# Mutations in a minibinder against a Knr4/Smi1-like protein

The target was a Knr4/Smi1-like domain-containing protein from Bacilli.

Target sequence: MNNINGFGYVSDVDILSLEEKFDIVFPDDYKEFLENYNGGLPKKNYLITHLANTGEEIVLGSLLGISENENFDLGTWFFEYEDELPPSSFIIGTEYNSGLFIMITIGDEKGVYFWDDAQELEGSSDEENVYWVADTFNGFLKSFTIKD

Starting binder sequence: SRRRLLRRYDEYLRSFEYYRDELDEIKDDFIERRIDSGEYDEDDIDELEEEFERLQFLALNFFIRKYADDDDDFDLDDFLDWLERFVRELYFN

In silico complex, binder last:
């Protein structure tokens, strides 16, 4: 977590309000992140992860929070994209280039995924453009390493 | 759609070279304001330039997502105005 400049503090009350608006229960590790960082931007370095299935390098752009700045606001992104999202899922962040990170919160597919909605990756199509990254939000964060 | 987003993203990347002076003015203003805030000084300019580069690409990504649904008259002047506001709202409210 030392590689992220957080957007500030957020309370449990604000998180509960958002959960009610989404009709989604956030995982405990994600709520802890929101309380302590409330989203954020990478510090000085490019943070990268790799898609397990393809080996593709994915660079973190931003993590969303509860924010008056709509560009980084969880609610704004959720309601803009909810018709395209899997059930019980929401956008948690952006790739440096053009992709999105989403979290699915229930069921057998629970986890964090990369959504290649711009179809930059060779294997992406209208029908298959969502790639598993991690089983949990903390696993997702730990998957990133610094690229100089 | 998403293919149009990708194509317009490439167009804007090429346009940055044609409008470097305008981008440099926004960047220089950003750096000046960050130093004037008291958290940074002139020893930090290289760091602030790298931060601006990341913000510039992030802003372009968000701008394209907001305005790329139409084959329209978006021009780089509109993006540059939006970028200046984007940076200001992020750091200087």
């Amino acid at each position: 977590m030392n590689n992220i400049n957080g957007f500030g503090y957020v309370s449990d009350v604000d998180i509960l309000s958002l959960e009610e608006k989404f009709d989604i229960v956030f995982p405990d590790d994600y709520k802890e992140f929101l309380e302590n960082y409330n989203g954020g931007l990478p510090k000085k370095n490019y943070l990268i992860t790799h898609l397990a299935n393809t080996g593709e390098e994915i660079v973190l752009g931003s993590l969303l929070g509860i924010s008056e700045n709509e560009n980084f606001d969880l609610g704004t992104w959720f309601f803009e994209y909810e018709d395209e999202l899997p059930p019980s899922s929401f956008i948690i962040g952006t790739e440096y280039n053009s992709g999105l990170f989403i979290m699915i919160t229930i069921g057998d597919e629970k986890g964090v995924y990369f959504w290649d909605d711009a179809q930059e990756l060779e294997g992406s199509s209208d029908e298959e453009n969502v790639y598993w990254v991690a089983d949990t939000f903390n696993g997702f964060l730990k998957s990133f390493t610094i690229k100089d | 759609s998403r293919r149009r987003l990708l194509r317009r993203y490439d167009e804007y990347l090429r346009s940055f070279e044609y409008y470097r002076d305008e981008l440099d003015e926004i960047k220089d203003d950003f750096i000046e304001r960050r130093i004037d805030s008291g958290e940074y000084d002139e020893d930090d300019i290289d760091e602030l330039e790298e931060e601006f580069e990341r913000l510039q690409f992030l802003a372009l990504n968000f701008f394209i997502r907001k305005y790329a649904d139409d084959d329209d008259d978006f021009d780089l002047d509109d993006f540059l105005d939006w970028l200046e506001r984007f940076v200001r709202e992020l750091y200087f409210n």

Every structure and every effect on binding described here came from computation rather than experiment.

## Step 1: R54K and L58F

The variant assessed first carried R54K and L58F, and its predicted binding was far weaker than that of the starting design, which remained the running best. In binder helix 2, Arg54 had hydrogen-bonded to the target backbone at Lys43 and Lys44, while Leu58 lay against target Gly61, Ser62 and Phe72. The variant could not be placed reliably, so lysine's shorter reach and phenylalanine's bulk were only possible causes.

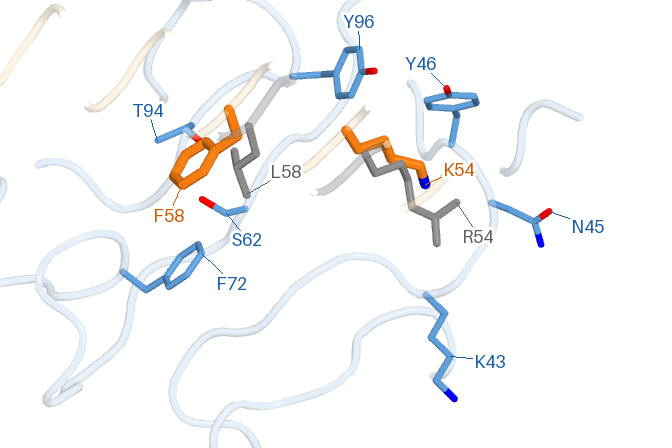
R54K and L58F near target Lys43, Tyr46, Ser62 and Phe72, with old side chains gray, new ones orange and target residues blue. These views use one predicted model apiece and draw its polar contacts as dashes; the text follows the consensus of the predictions, so the two can differ.

## Step 2: E47Y and F62W

This step concerned E47Y and F62W, which together hurt predicted binding severely. In binder helix 2, Glu47 had formed a salt bridge with target Lys44, and Phe62 had nestled among target Asn71, Phe72, Trp77 and Thr94. No dependable complex emerged, but tyrosine removed the charge, and tryptophan may have been too large for its site.

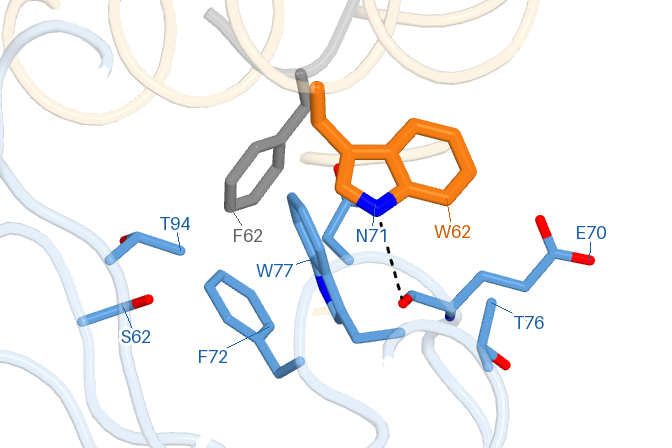
F62W among target Asn71, Phe72, Trp77 and Thr94.

## Step 3: R54F and F57N

Under R54F and F57N, predicted affinity rose, and both helix 2 mutations entered the running best. Binder Phe54 gave up arginine's hydrogen bonds but kept contact with target Tyr46 and Tyr96 and added Pro42, Asn45 and Gly61, suggesting that this patch suited a nonpolar ring. Binder Asn57 hydrogen-bonded to the backbone and side chain of target Tyr96, against which phenylalanine had only rested. Neither mutation could be credited alone, especially as binder helix 1 also changed partners, gaining hydrogen bonds to target Glu120 and a salt bridge to Glu95.

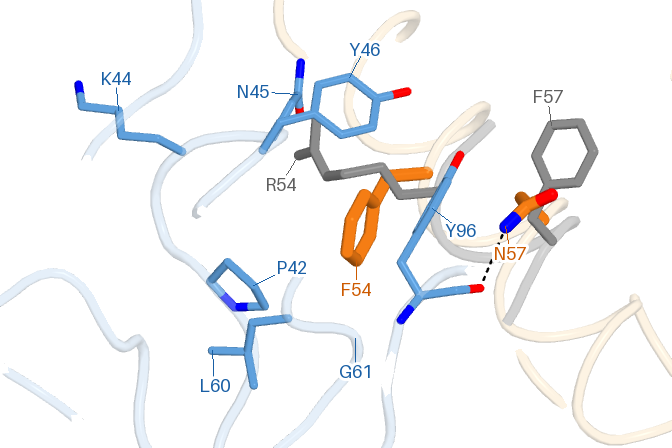
R54F and F57N beside target Pro42, Tyr46, Gly61 and Tyr96.

## Step 4: F62Y and E89K

The next variant carried F62Y and E89K, and its modelled binding was far weaker than that of the running best. Binder Tyr62 kept phenylalanine's contacts and added hydrogen bonds to target Ser62 and Thr94, which perhaps failed to repay the cost of burying a hydroxyl. Binder residue 89, in helix 3, only grazed target Asn69 with either charge. Helix 1 also lost its links to target Glu95 and Glu120.

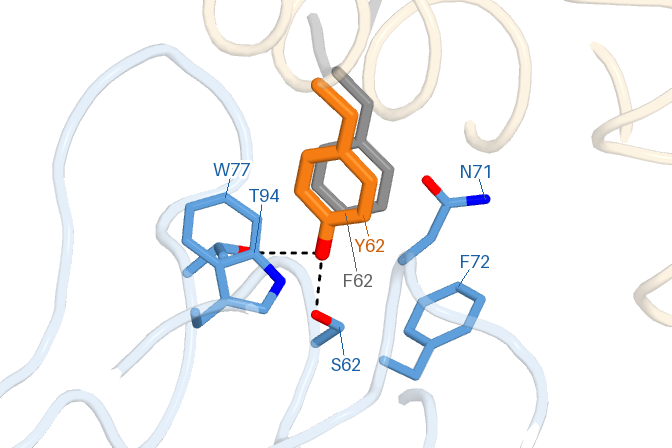
F62Y with target Ser62, Asn71, Phe72, Trp77 and Thr94.

## Step 5: R3M and E51D

Next came R3M and E51D, which hurt predicted binding. In binder helix 1, Arg3 had paired with target Glu95 and touched Glu120, whereas uncharged methionine found no stable partner. Binder Asp51 gained a hydrogen bond to target Asn45, apparently too little compensation.

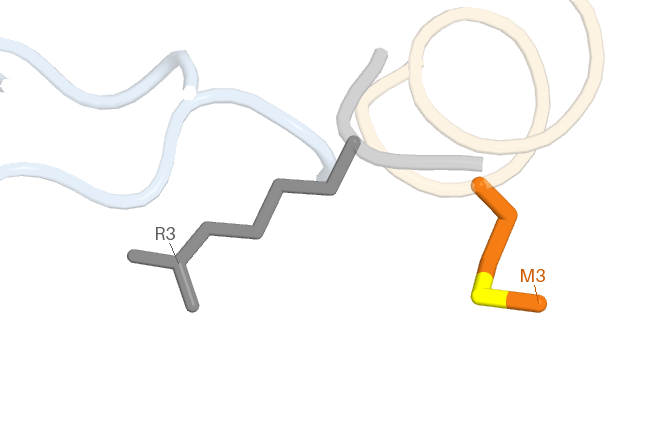
R3M, with the old binder overlaid on the new pose and no target residue near enough to draw.

## Step 6: E50A and F86W

With E50A and F86W, computed affinity fell sharply. Alanine removed the hydrogen bond from binder Glu50 to target Asn45. In helix 3, binder Phe86 had touched target Asn71 and Phe72, but tryptophan retained only Phe72, suggesting that the larger ring fitted less well. The helix 1 links to target Glu95 and Glu120 were also lost.

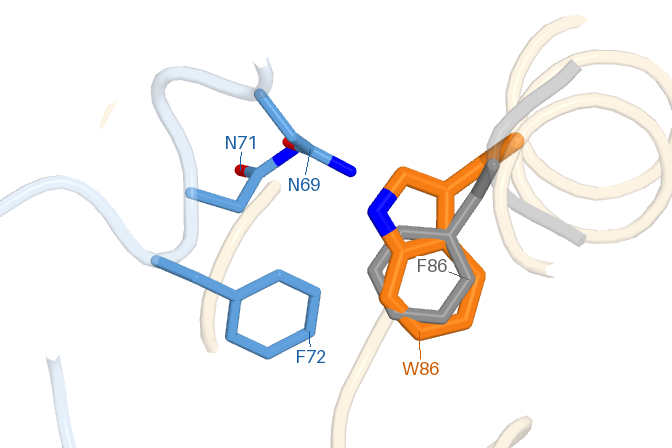
F86W near target Asn69, Asn71 and Phe72.

## Step 7: R3K and N57I

The R3K and N57I variant was predicted to bind more weakly than the running best. Binder Lys3 kept the positive charge but lost the salt bridge to target Glu95, so arginine's geometry may have mattered. Binder Ile57 still leaned on target Tyr96, but its nonpolar side chain could not make asparagine's hydrogen bonds.

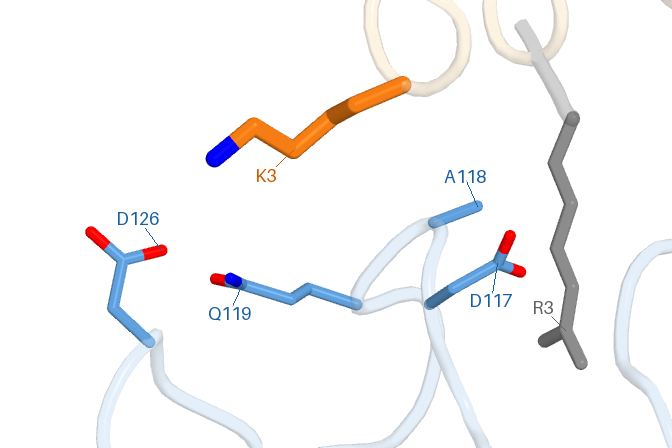
R3K near target Asp117, Ala118, Gln119 and Asp126, with the old binder overlaid on the new pose.

## Step 8: F62I and K66R

This step introduced F62I and K66R, which helped predicted binding and were carried forward. Binder Ile62 lost target Thr94 but stayed against Asn71, Phe72 and Trp77. One turn along helix 2, lysine had scarcely reached the target; Arg66 formed a salt bridge with target Glu70, hydrogen-bonded to Asn71 and lay against Trp77. Its long, charged side chain plausibly suited this acidic and aromatic edge, although its contribution was not isolated. Binder Leu6 and Tyr9 also gained packing, while Ser1 and Arg2 lost their bonds to target Glu120.

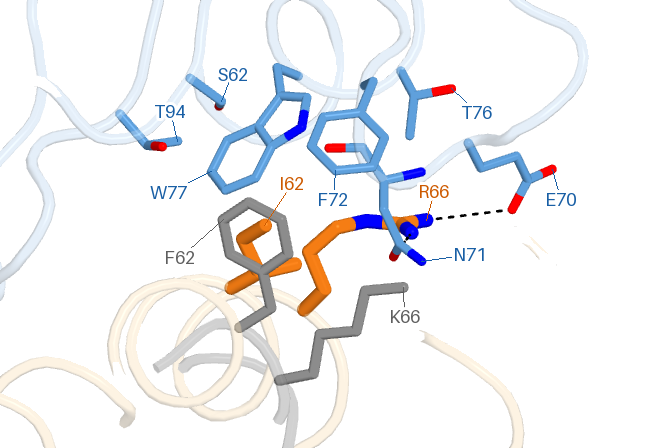
F62I and K66R beside target Glu70, Asn71, Phe72 and Trp77.

## Step 9: E50D and D73E

Under E50D and D73E, predicted affinity hardly moved, and the running best was retained. Binder Glu50 by now only brushed target Asn45, so shortening it probably sacrificed little. Binder loop residue 73 made no lasting contact in either form.

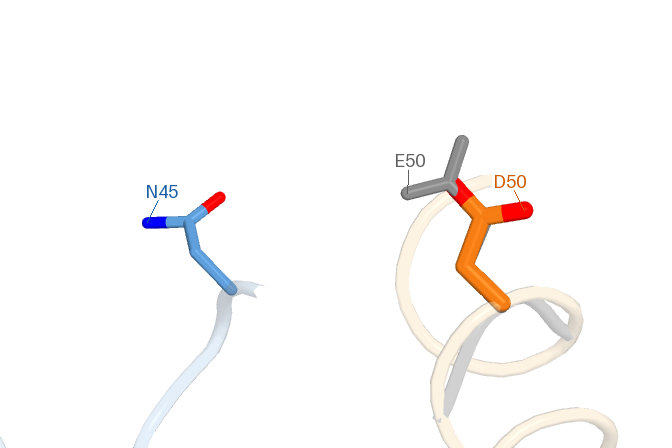
E50D near target Asn45.

## Step 10: L6E and R7H

The variant with L6E and R7H, both in helix 1, had far weaker computed binding than the running best. Histidine lost the salt bridge between binder Arg7 and target Asp126. Binder Glu6 touched target Ala118 as leucine had, but brought a negative charge toward an acidic region, where repulsion was plausible.

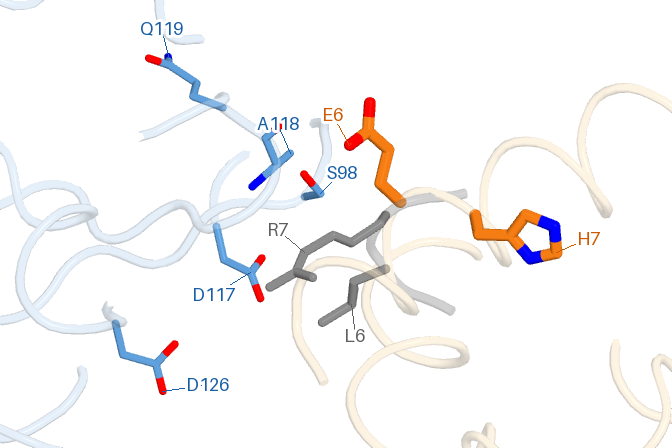
L6E and R7H near target Asp117, Ala118 and Asp126.

## Step 11: Y18E and L76M

Next were Y18E and L76M, which left predicted binding essentially unchanged and were not kept. These binder positions, in helices 1 and 3, had no persistent target contact before or after, which probably explained their tolerance.

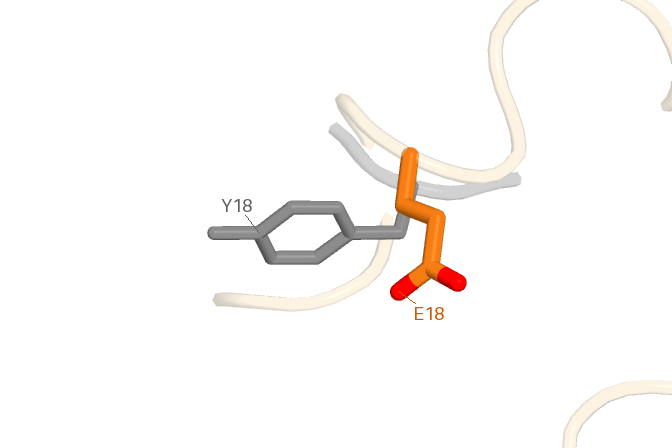
Y18E, with no target residue close enough to draw.

## Step 12: L58V and I62M

With L58V and I62M, modelled affinity held about level, and neither was adopted. Binder Val58 preserved the contact with target Gly61, and Met62 those with target Asn71, Phe72 and Trp77. Both sites appeared to accept more than one aliphatic shape.

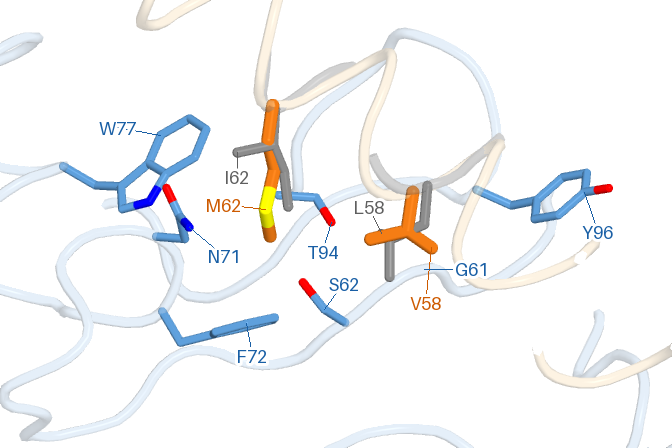
I62M and L58V against target Gly61, Asn71, Phe72 and Trp77.

## Step 13: Y9Q and F54H

The Y9Q and F54H variant was predicted to bind far more weakly than the running best. Binder His54 gained a hydrogen bond to target Tyr46 but lost Pro42, Asn45 and Gly61. In helix 1, binder Gln9 exchanged tyrosine's backbone hydrogen bond to target Tyr96 for one to Asn97, and no longer packed against Asn97 and Ser98. At both sites, polar bonds seemed a poor substitute for broad contact.

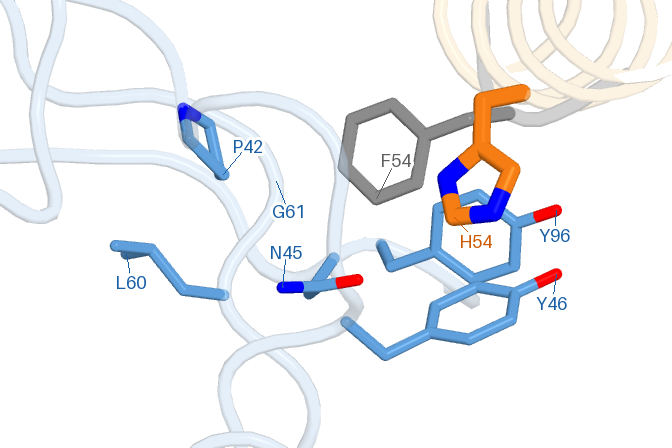
F54H beside target Pro42, Asn45, Tyr46, Gly61 and Tyr96.

## Step 14: E51M and R66K

This step concerned E51M and R66K, which made little difference to predicted binding and were not retained. Binder Met51 lost only a marginal contact with target Asn45. Binder Lys66 lost the salt bridge but still lay against target Glu70, Asn71 and Trp77, and hydrogen-bonded to the Glu70 backbone. The salt bridge therefore seemed dispensable, cautioning against crediting step 8 to arginine alone.

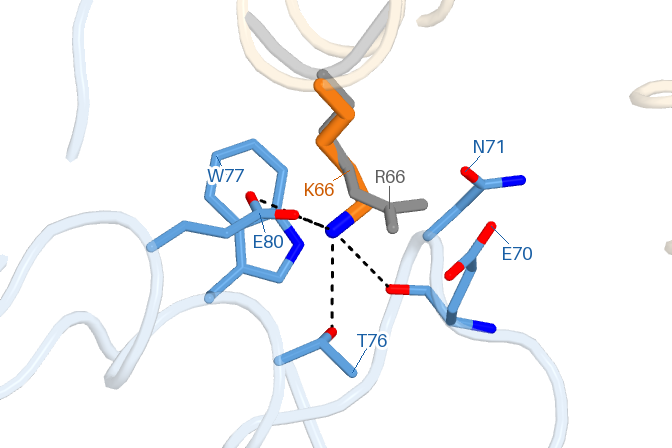
R66K near target Glu70, Asn71 and Trp77.

## Step 15: L6M and Y67S

Under L6M and Y67S, predicted affinity dropped steeply. Binder Met6 kept leucine's contact with target Ala118, while in helix 2 the short Ser67 lost tyrosine's hydrogen bond to target Asn71. Binder Tyr9 also lost its packing, but these changes did not clearly account for so large a fall.

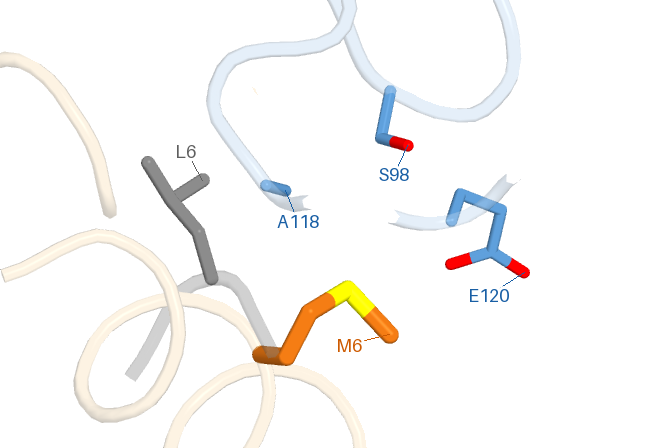
L6M near target Ser98, Ala118 and Glu120.

## Step 16: Y9L and E53D

The variant bearing Y9L and E53D had weaker predicted binding than the running best. Binder Leu9 kept none of tyrosine's contacts with target Tyr96, Asn97 and Ser98, and binder Asn61 lost packing on the same loop. Binder residue 53 only skimmed target Tyr96 in either form, making Y9L the likelier cause.

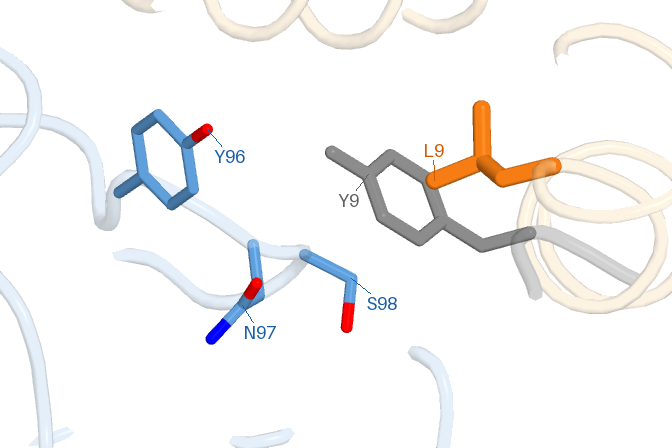
Y9L beside target Tyr96, Asn97 and Ser98.

## The design with R54F, F57N, F62I and K66R

The overall best was the step 8 design, which combined these four mutations and was predicted to bind far better than the start, with a confidently modelled interface.

Final binder sequence: SRRRLLRRYDEYLRSFEYYRDELDEIKDDFIERRIDSGEYDEDDIDELEEEFEFLQNLALNIFIRRYADDDDDFDLDDFLDWLERFVRELYFN

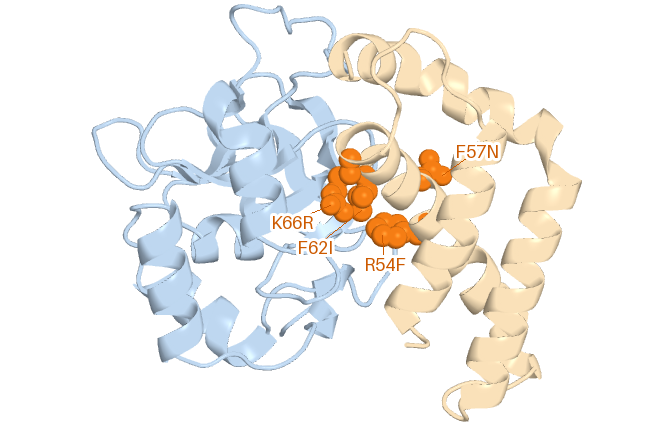
The final complex, with the target pale blue, the binder pale orange and the mutated side chains as orange spheres.

The predictions favored an interface centered on binder helix 2, although paired mutations left individual preferences as inferences. They favored phenylalanine at binder position 54, against target Pro42, Tyr46 and Tyr96, accompanied by asparagine at binder 57. Aliphatic side chains suited binder 58 and 62, facing target Gly61, Phe72 and Trp77. A long basic residue at binder 66 and tyrosine at 67 suited the edge formed by target Glu70 and Asn71.

In binder helix 1, the predictions favored Leu6, Arg7 opposite target Asp126, and Tyr9 against the target loop from Tyr96 to Ser98. Several other contacts were never tested by mutation: binder Asn61 and Arg65 bonded to the backbone in and around that loop, and binder Phe86 and Leu90 covered target Phe72.

The disfavored variants placed larger aromatics at binder 58, 62 or 86, put lysine or histidine at 54, removed tyrosine from 9 or 67, or made helix 1 less positive where it faced the target's acidic residues. An added hydrogen bond did not by itself ensure stronger predicted binding.